The target is a protein related to two-component system response regulators (Che family) from Thermodesulfobacteriota, and the sequence may be a single domain of it.

Target sequence: MKILIIDDTRLSRMMLMKRMPEKIRNTATIIQGENGQEAVDLYREHSPDILFLDLTMPVMDGFEALTLIMAHDPQAIVYIVTADVQAKSKEKVVASGATEMEAKPISAERLTEILASLPESA

Starting minibinder sequence: SEDEKEFMELDLDGLEVHEQYIKIAKGLMRWLKGALRKGDKKEAAMVYQLIKEFISEVRKTSMLSEEEKIMVINETKELLKEAEKEAQ

Co-folded model of the target and the binder:
């Protein structure tokens, strides 16, 4: 399983990984990036099974990155994880193809549900 | 490090968002004190950077009221002063 985590702060990436089931955290390939441009580049390079994407980032924000990633891979599984959960932002990201928007901090229970919902191989 | 592992094991379940932030701040200060007491300058510098990122995230979040943001940031600053004094 390849997991891509994109957030401009190391602390946020650490807290997300902390909340993963230990087995997944220890066996998954976890790829990290710090801005929207890295999100696009790393997605194209690694073809991850799931992307956790922050919205508010320098260089390129998460909304622009989401648009580019969905244009590249319409089957991308993208969860927006953000401190800003305004209803207007939720409508925009879902309309752009995000699987769902989650408020920071995301609970361990919710993260387990998300990771368990991934398609089985085949 | 052992201090990093302890921080990664913090239990935030059942807490309101501002309480979660306070617990994270306390965990960062415990980690910082450990690094300072060991003389591990690289680890201490990393934890100082995490504290800066924490304060920035609190200022940006829509999940807290302005009053809650002020409370969390002030508490974090007091905890930092105490941690530095205790570690000398």
């Amino acid at each position: 399983m390849k997991i891509l985590i994109i957030d401009d702060t190391r602390l946020s990436r650490m807290m997300l990984m902390k909340r993963m089931p230990e087995k997944i955290r220890n066996t998954a390939t976890i790829i990290q990036g710090e801005n929207g441009q890295e999100a696009v580049d790393l997605y194209r390079e690694h073809s991850p099974d799931i992307l956790f994407l922050d919205l508010t980032m320098p260089v390129m924000d998460g909304f622009e990155a989401l648009t580019l990633i969905m244009a590249h891979d319409p089957q991308a599984i993208v969860y927006i994880v953000t401190a800003d959960v305004q209803a207007k932002s939720k409508e925009k990201v879902v309309a752009s193809g995000a699987t769902e928007m989650e408020a920071k901090p995301i609970s361990a229970e919710r993260l387990t549900e998300i990771l368990a919902s991934l398609p089985e191989s085949a | 490090s052992e201090d990093e592992k302890e921080f990664m094991e913090l239990d935030l379940d059942g807490l309101e968002v501002h309480e979660q932030y306070i617990k994270i701040a306390k965990g960062l200060m415990r980690w910082l004190k450990g690094a300072l007491r060991k003389g591990d300058k690289k680890e201490a510098a990393m934890v100082y950077q995490l504290i800066k990122e924490f304060i920035s995230e609190v200022r940006k979040t829509s999940m807290l009221s302005e009053e809650e943001k002020i409370m969390v940031i002030n508490e974090t600053k007091e905890l930092l002063k105490e941690a530095e004094k205790e570690a000398q």

All structures here, and the effects of every sequence change, are computed predictions rather than measurements.

Round 1 makes the change E57R in the starting binder, and is thought to leave it far less able to bind the target. Binder Glu57, on helix 3, forms a hydrogen bond with target Ser12. Arginine gives up that bond and lies against target Lys104, bringing positive charges close together. Repulsion, added to the lost bond, is the likely cause. The starting design remains the current lead.

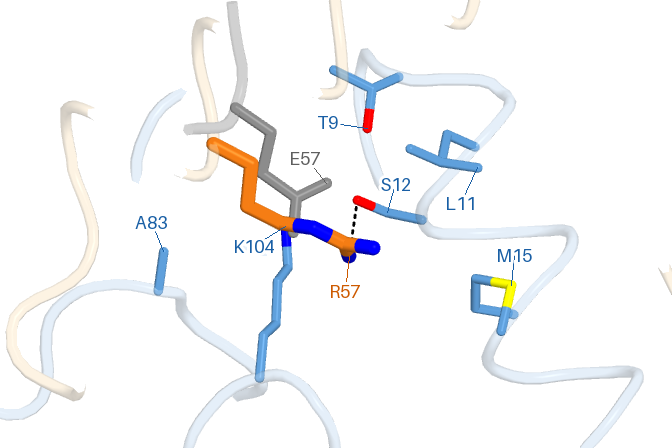
E57R, with the old side chain in gray, the new one in orange and the target's residues, including Ser12 and Lys104, in blue. These views use one predicted model apiece and draw its polar contacts as dashes; the text follows the consensus of the predictions, so the two can differ.

In round 2, V17F is expected to leave binding about as it is. Binder Val17, on helix 2, only grazes target Pro105, while the larger phenylalanine packs against it. Aromatic rings often sit well on proline, but this added contact brings no clear predicted benefit, and the change is not kept.

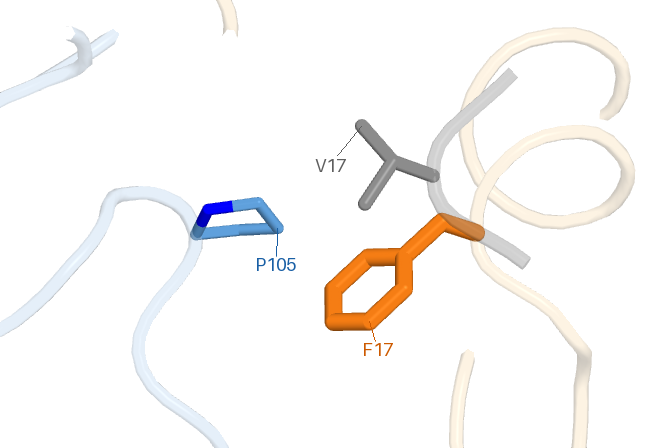
V17F beside target Pro105.

Round 3 combines F7L+M8K+E9K+L50K, and the variant is predicted to bind the target far worse. In the current lead, Phe7 on helix 1 rests against target Leu11, Met14 and Met15. Binder Met8 contacts target Met14 and Lys18, and binder Glu9 just brushes that lysine. From helix 3, binder Leu50 covers target Arg10, Leu11 and Met14. The variant cannot be placed on the target with confidence, so its contacts are unknown. Putting lysines against a largely nonpolar patch while removing an aromatic ring plausibly spoils the fit, but no single change can be blamed. None is carried forward.

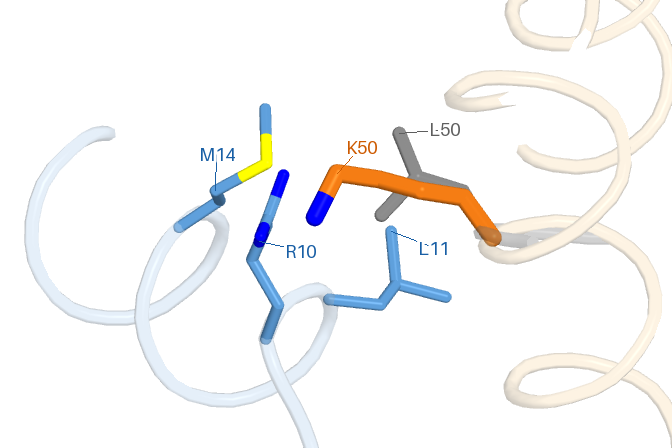
L50K with target Arg10, Leu11 and Met14, the variant overlaid on the earlier design's pose.

Round 4 tries L50H, and predicted affinity stands below that of the current lead. Histidine keeps the binder's contacts with target Arg10 and Leu11 but no longer reaches Met14. Its flat, polar ring is probably a poorer match for this patch than the branched hydrocarbon of leucine. The binder keeps Leu50.

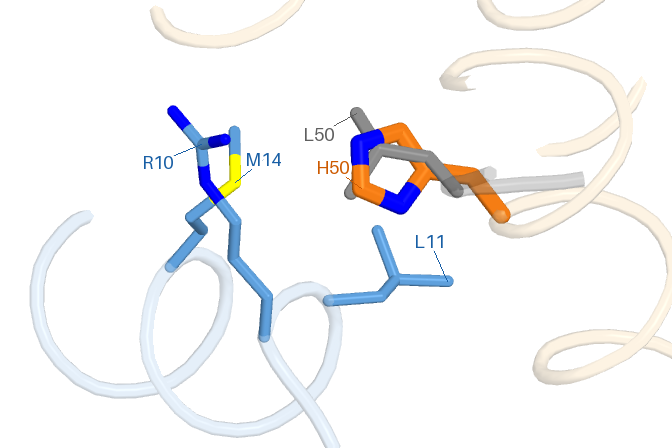
L50H with target Arg10, Leu11 and Met14.

The M8Q variant of round 5 is modelled as less able to bind the target. Binder Met8 lies against both Met14 and Lys18 of the target, whereas glutamine holds only the Met14 contact. Elsewhere, binder Glu57 gains a contact with target Lys104, which does not make up the difference. Methionine can pack along the hydrocarbon stem of a lysine, and a polar amide of similar length seems less suited to that job. Met8 stays.

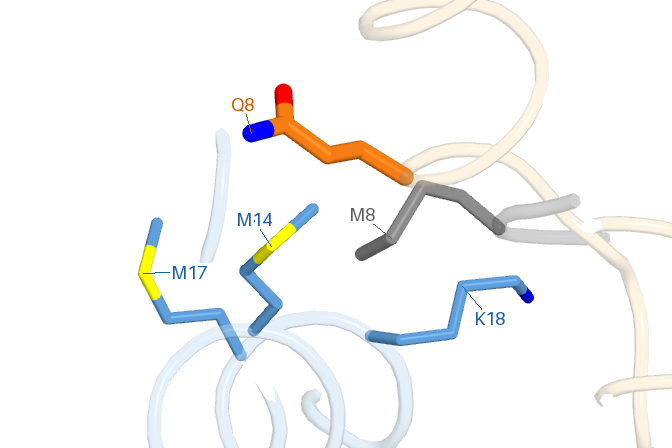
M8Q with target Met14, Met17 and Lys18.

In round 6, E4R+F7M+L50R+E53K is expected to weaken binding greatly. Binder Glu4, on helix 1, has only a glancing contact with target Met14, but binder Phe7 and Leu50 both cover the patch around target Leu11 and Met14. Binder Glu53, on helix 3, sits against target Thr9 and forms hydrogen bonds with the backbone of target Arg10 and Leu11. No reliable bound arrangement emerges for the variant. Lysine cannot accept hydrogen bonds as glutamate does, and added positive charge near target Arg10 may be unfavorable, though this round cannot separate the causes. The set is dropped.

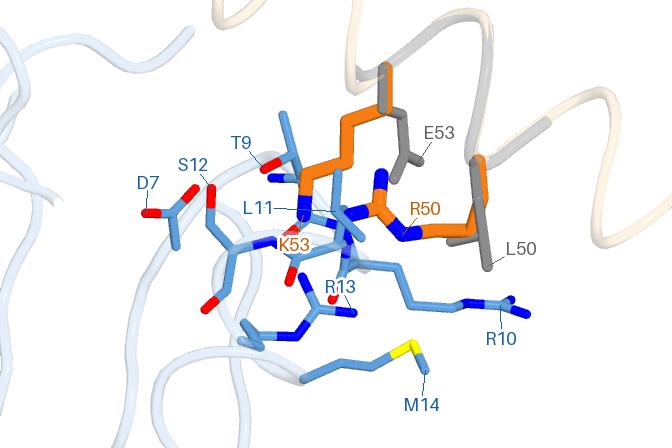
L50R+E53K with target residues including Thr9, Arg10, Leu11 and Met14, the variant overlaid on the earlier design's pose.

Round 7 tries M63K, and the variant is predicted to bind the target better. Met63, in a binder loop, contacts target Ala103. Lysine keeps that contact, extends to target Pro105 and forms a hydrogen bond with its backbone. The likely advantage is that lysine offers a long hydrocarbon stem, much as methionine does, and ends in an amine that can donate to a backbone carbonyl. The M63K variant becomes the current lead.

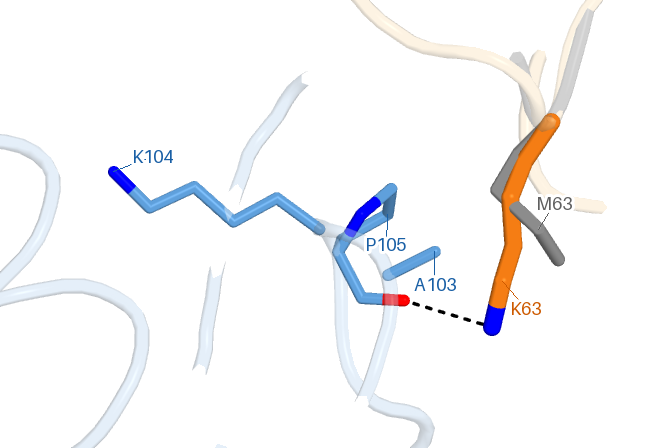
M63K with target Ala103, Lys104 and Pro105, the old binder overlaid on the new pose.

Round 8 adds T61W, and computed affinity falls far below that of the current lead. Binder Thr61, also in a loop, forms a hydrogen bond with the backbone of target Lys104. Tryptophan trades that bond for packing against target Lys104 and Pro105. Other binder residues lose their hold on Pro105: Tyr21 no longer packs there, and Lys63 loses both its packing and its hydrogen bond. The bulky indole appears to crowd a site that suits a small polar side chain. Thr61 is retained.

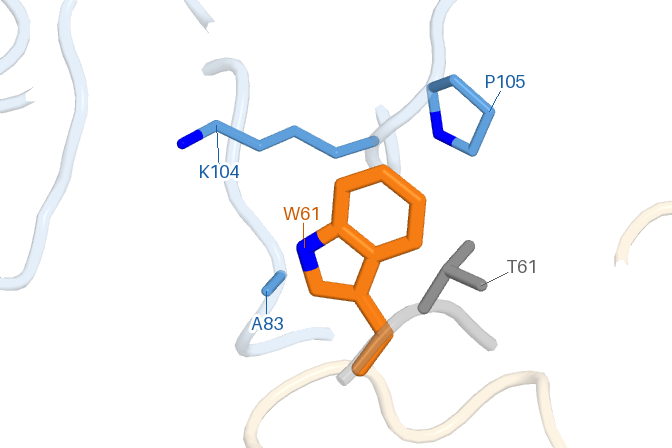
T61W with target Ala83, Lys104 and Pro105.

In round 9, M46L is thought to leave the binder about as able to bind the target as before. Binder position 46, on helix 3, lies against target Arg10 whether it holds methionine or leucine. Either medium-sized nonpolar side chain seems adequate for this contact. The current lead is unchanged.

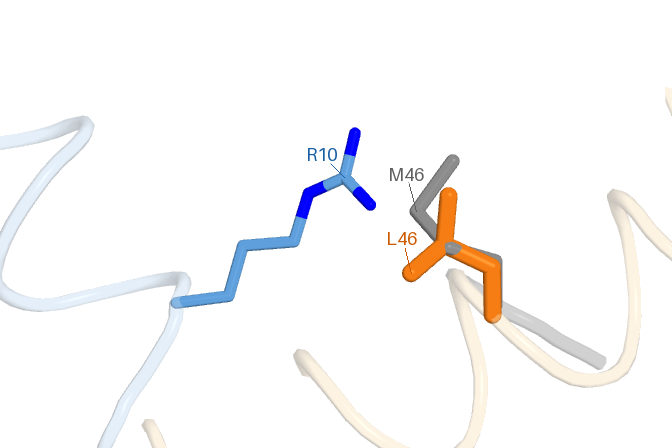
M46L beside target Arg10.

Round 10 tries F7S, which is expected to weaken binding sharply. Where binder Phe7 spans target Leu11, Met14 and Met15, serine makes no lasting contact. The loss spreads along the binder: Met8 comes off target Met14, and both Met8 and Leu10 lose their backbone hydrogen bonds to target Lys18. This suggests that the ring both covers the nonpolar patch and holds the end of helix 1 in position against the target. The change is discarded.

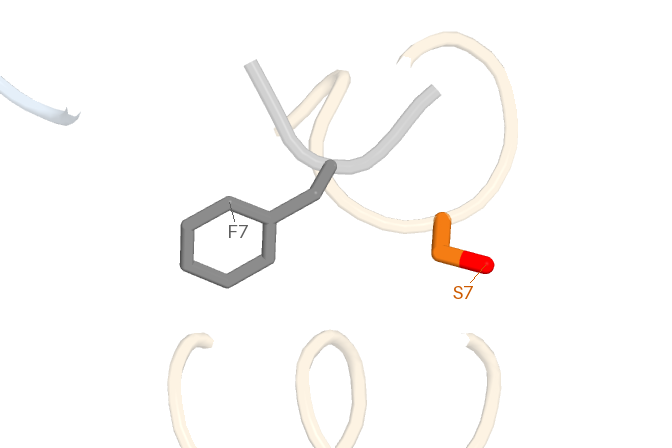
F7S, with the old binder overlaid on the new pose and no target residue near enough to be drawn.

Round 11 brings F7A+E9L+L10K+K63N, and the variant binds the target far worse in the prediction. In the current lead, Phe7 covers the nonpolar patch, Glu9 skims target Lys18, and the backbone of loop residue Leu10 bonds to that same lysine. Binder Lys63 engages target Ala103 and Pro105. The variant has no trustworthy placement from which to read new contacts. Given round 10, losing the Phe7 ring is a reasonable suspect, but the other changes may contribute too. None is kept.

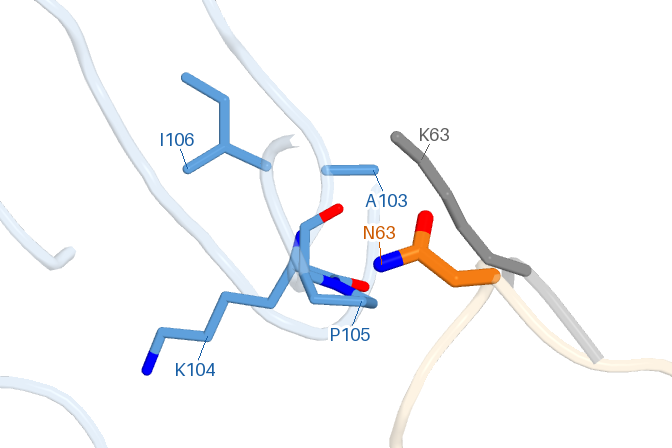
K63N with target Ala103, Lys104, Pro105 and Ile106, the variant overlaid on the earlier design's pose.

Round 12 tries F7Y, and modelled affinity stands far below that of the current lead. Tyrosine still contacts target Leu11 and Met14 but loses Met15, while binder Glu57 picks up a contact with target Lys104. The side chains differ only by a hydroxyl, so an aromatic ring alone is apparently not enough. The hydroxyl may lack room or a polar partner in this nonpolar site, shifting the ring away from target Met15. The binder keeps Phe7.

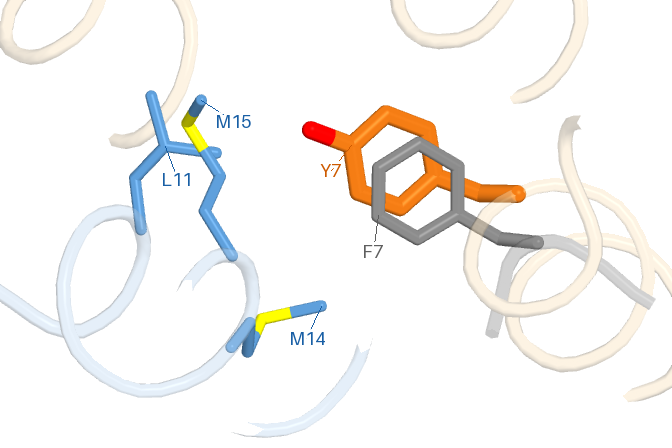
F7Y with target Leu11, Met14 and Met15.

The L64V variant of round 13 is predicted to be better able to bind the target. Neither leucine nor valine at this binder loop position makes a persistent contact with the target, so the contacts do not explain the gain. A smaller, beta-branched residue might alter the loop that presents binder Thr61 and Lys63, but that is conjecture. The current lead now carries M63K+L64V.

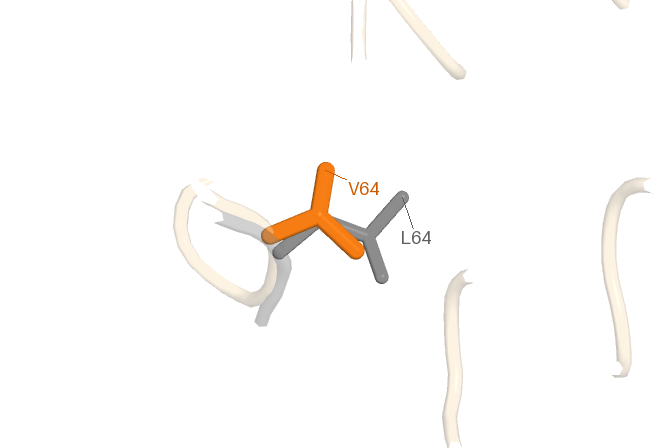
L64V, with no target residue near enough to be drawn.

In round 14, K63E is expected to weaken binding. Glutamate still lies against target Ala103 and Pro105, but the hydrogen bond to the Pro105 backbone is gone, as fits a carboxylate with no hydrogen to donate. Binder Glu57 regains its bond to target Ser12 without offsetting the loss. Methionine and glutamate at position 63 both lack the backbone bond and both fare worse than lysine, which points to the donor group as the useful feature, although charge may also matter. Lys63 stays.

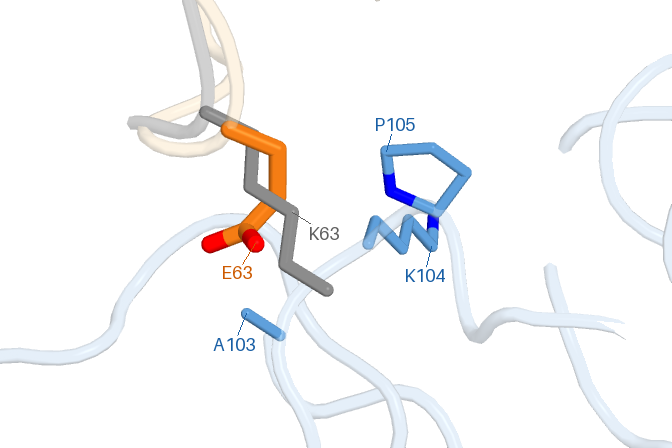
K63E with target Ala103, Lys104 and Pro105.

Round 15 combines Y21F+M46L+F54S+E57A, and the variant is computed to bind the target better. On binder helix 2, Phe21 rests against target Pro105 as tyrosine does, and on helix 3, Leu46 preserves the contact with target Arg10. Binder Phe54 packs against target Leu11, which the smaller serine hardly reaches. Binder Glu57, only in faint contact with target Ser12 and Pro105 by this stage, becomes an alanine with no stable contact.

These positions gain no new partners, so the contacts offer no clear reason for the improvement. M46L alone makes little difference in round 9, on an earlier design, and the other changes have not been tried singly, so the credit belongs to the set. All four join M63K+L64V in the current lead.

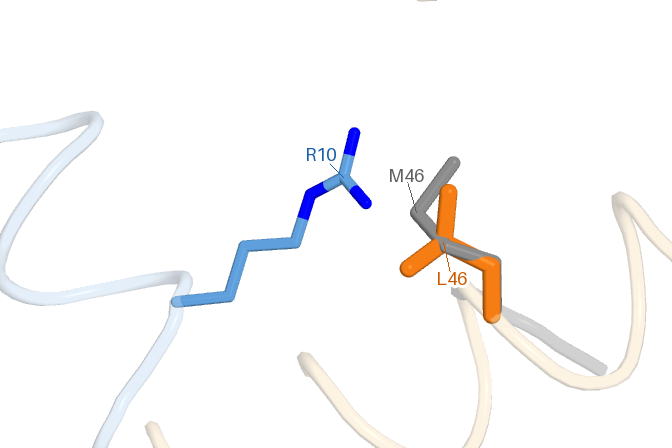
M46L, one of the changes in round 15, beside target Arg10.

Round 16 tries E53R, and predicted affinity drops far below that of the current lead. Binder Glu53 nestles against target Thr9 and Leu11 and forms hydrogen bonds with the backbone of target Arg10 and Leu11. Those residues begin a target helix, where exposed backbone NH groups are natural partners for a carboxylate. With arginine, the binder finds no dependable position on the target. The likely reason is that arginine cannot accept these bonds and brings positive charge toward target Arg10, a reading that also fits the set containing E53K in round 6. The change is not adopted.

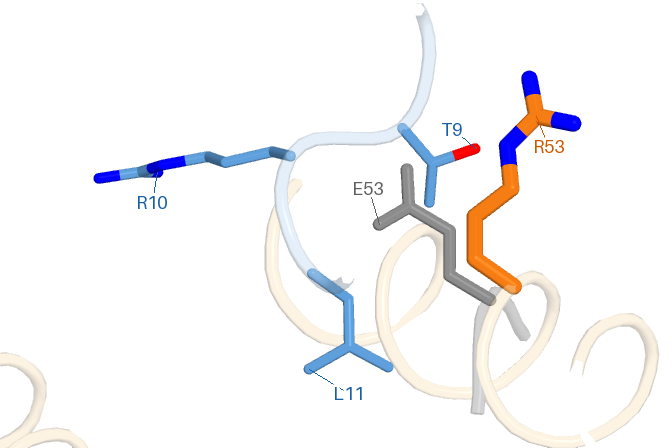
E53R with target Thr9, Arg10 and Leu11.

The best design overall is the one from round 15. It carries Y21F+M46L+F54S+E57A+M63K+L64V, has a confidently modelled interface and is predicted to bind far better than the starting design.

Final sequence: SEDEKEFMELDLDGLEVHEQFIKIAKGLMRWLKGALRKGDKKEAALVYQLIKESISAVRKTSKVSEEEKIMVINETKELLKEAEKEAQ

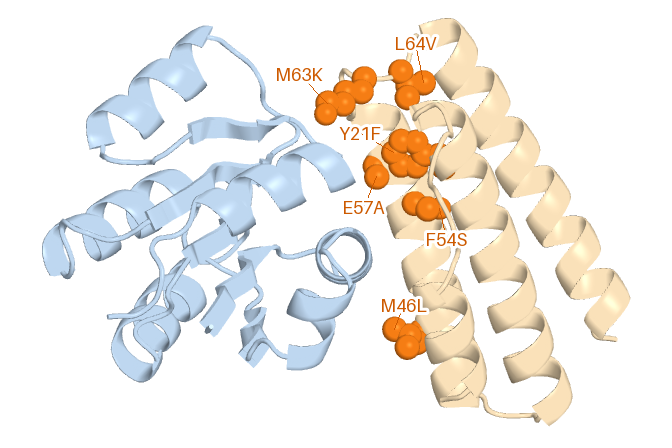
The whole final complex, with the target in pale blue, the binder in pale orange and the side chains that differ from the start as orange spheres.

The predictions favor a binder that covers the target's Leu11, Met14 and Met15 patch with well-fitted nonpolar side chains. Binder position 7 calls for phenylalanine, since both the small serine and the closely related tyrosine carry a large predicted cost. Methionine is preferred to glutamine at position 8, and leucine to histidine at position 50. Binder Ile24 and Trp31 also contact this patch, but are untested. Nearby, the backbone of binder Met8 and Leu10 bonds to target Lys18, an arrangement that seems to depend on Phe7.

The predictions also favor polar side chains matched to the target's backbone. Binder position 53 suits an acceptor, glutamate, facing target Arg10 and Leu11. Position 61 suits the small hydroxyl-bearing threonine at target Lys104, and position 63 a long donor, lysine, at target Pro105. Other binder positions are more tolerant: valine or phenylalanine serves at 17, and methionine or leucine at 46. Val64 is favored for reasons the contacts do not show, and Phe21, Ser54 and Ala57 are supported only as a group with Leu46.

What the predictions disfavor is polar or charged side chains on the nonpolar patch, positive charge at binder position 53 near target Arg10 or at position 57 near target Lys104, an acidic residue at position 63, and bulk at position 61 that displaces other binder residues from target Pro105.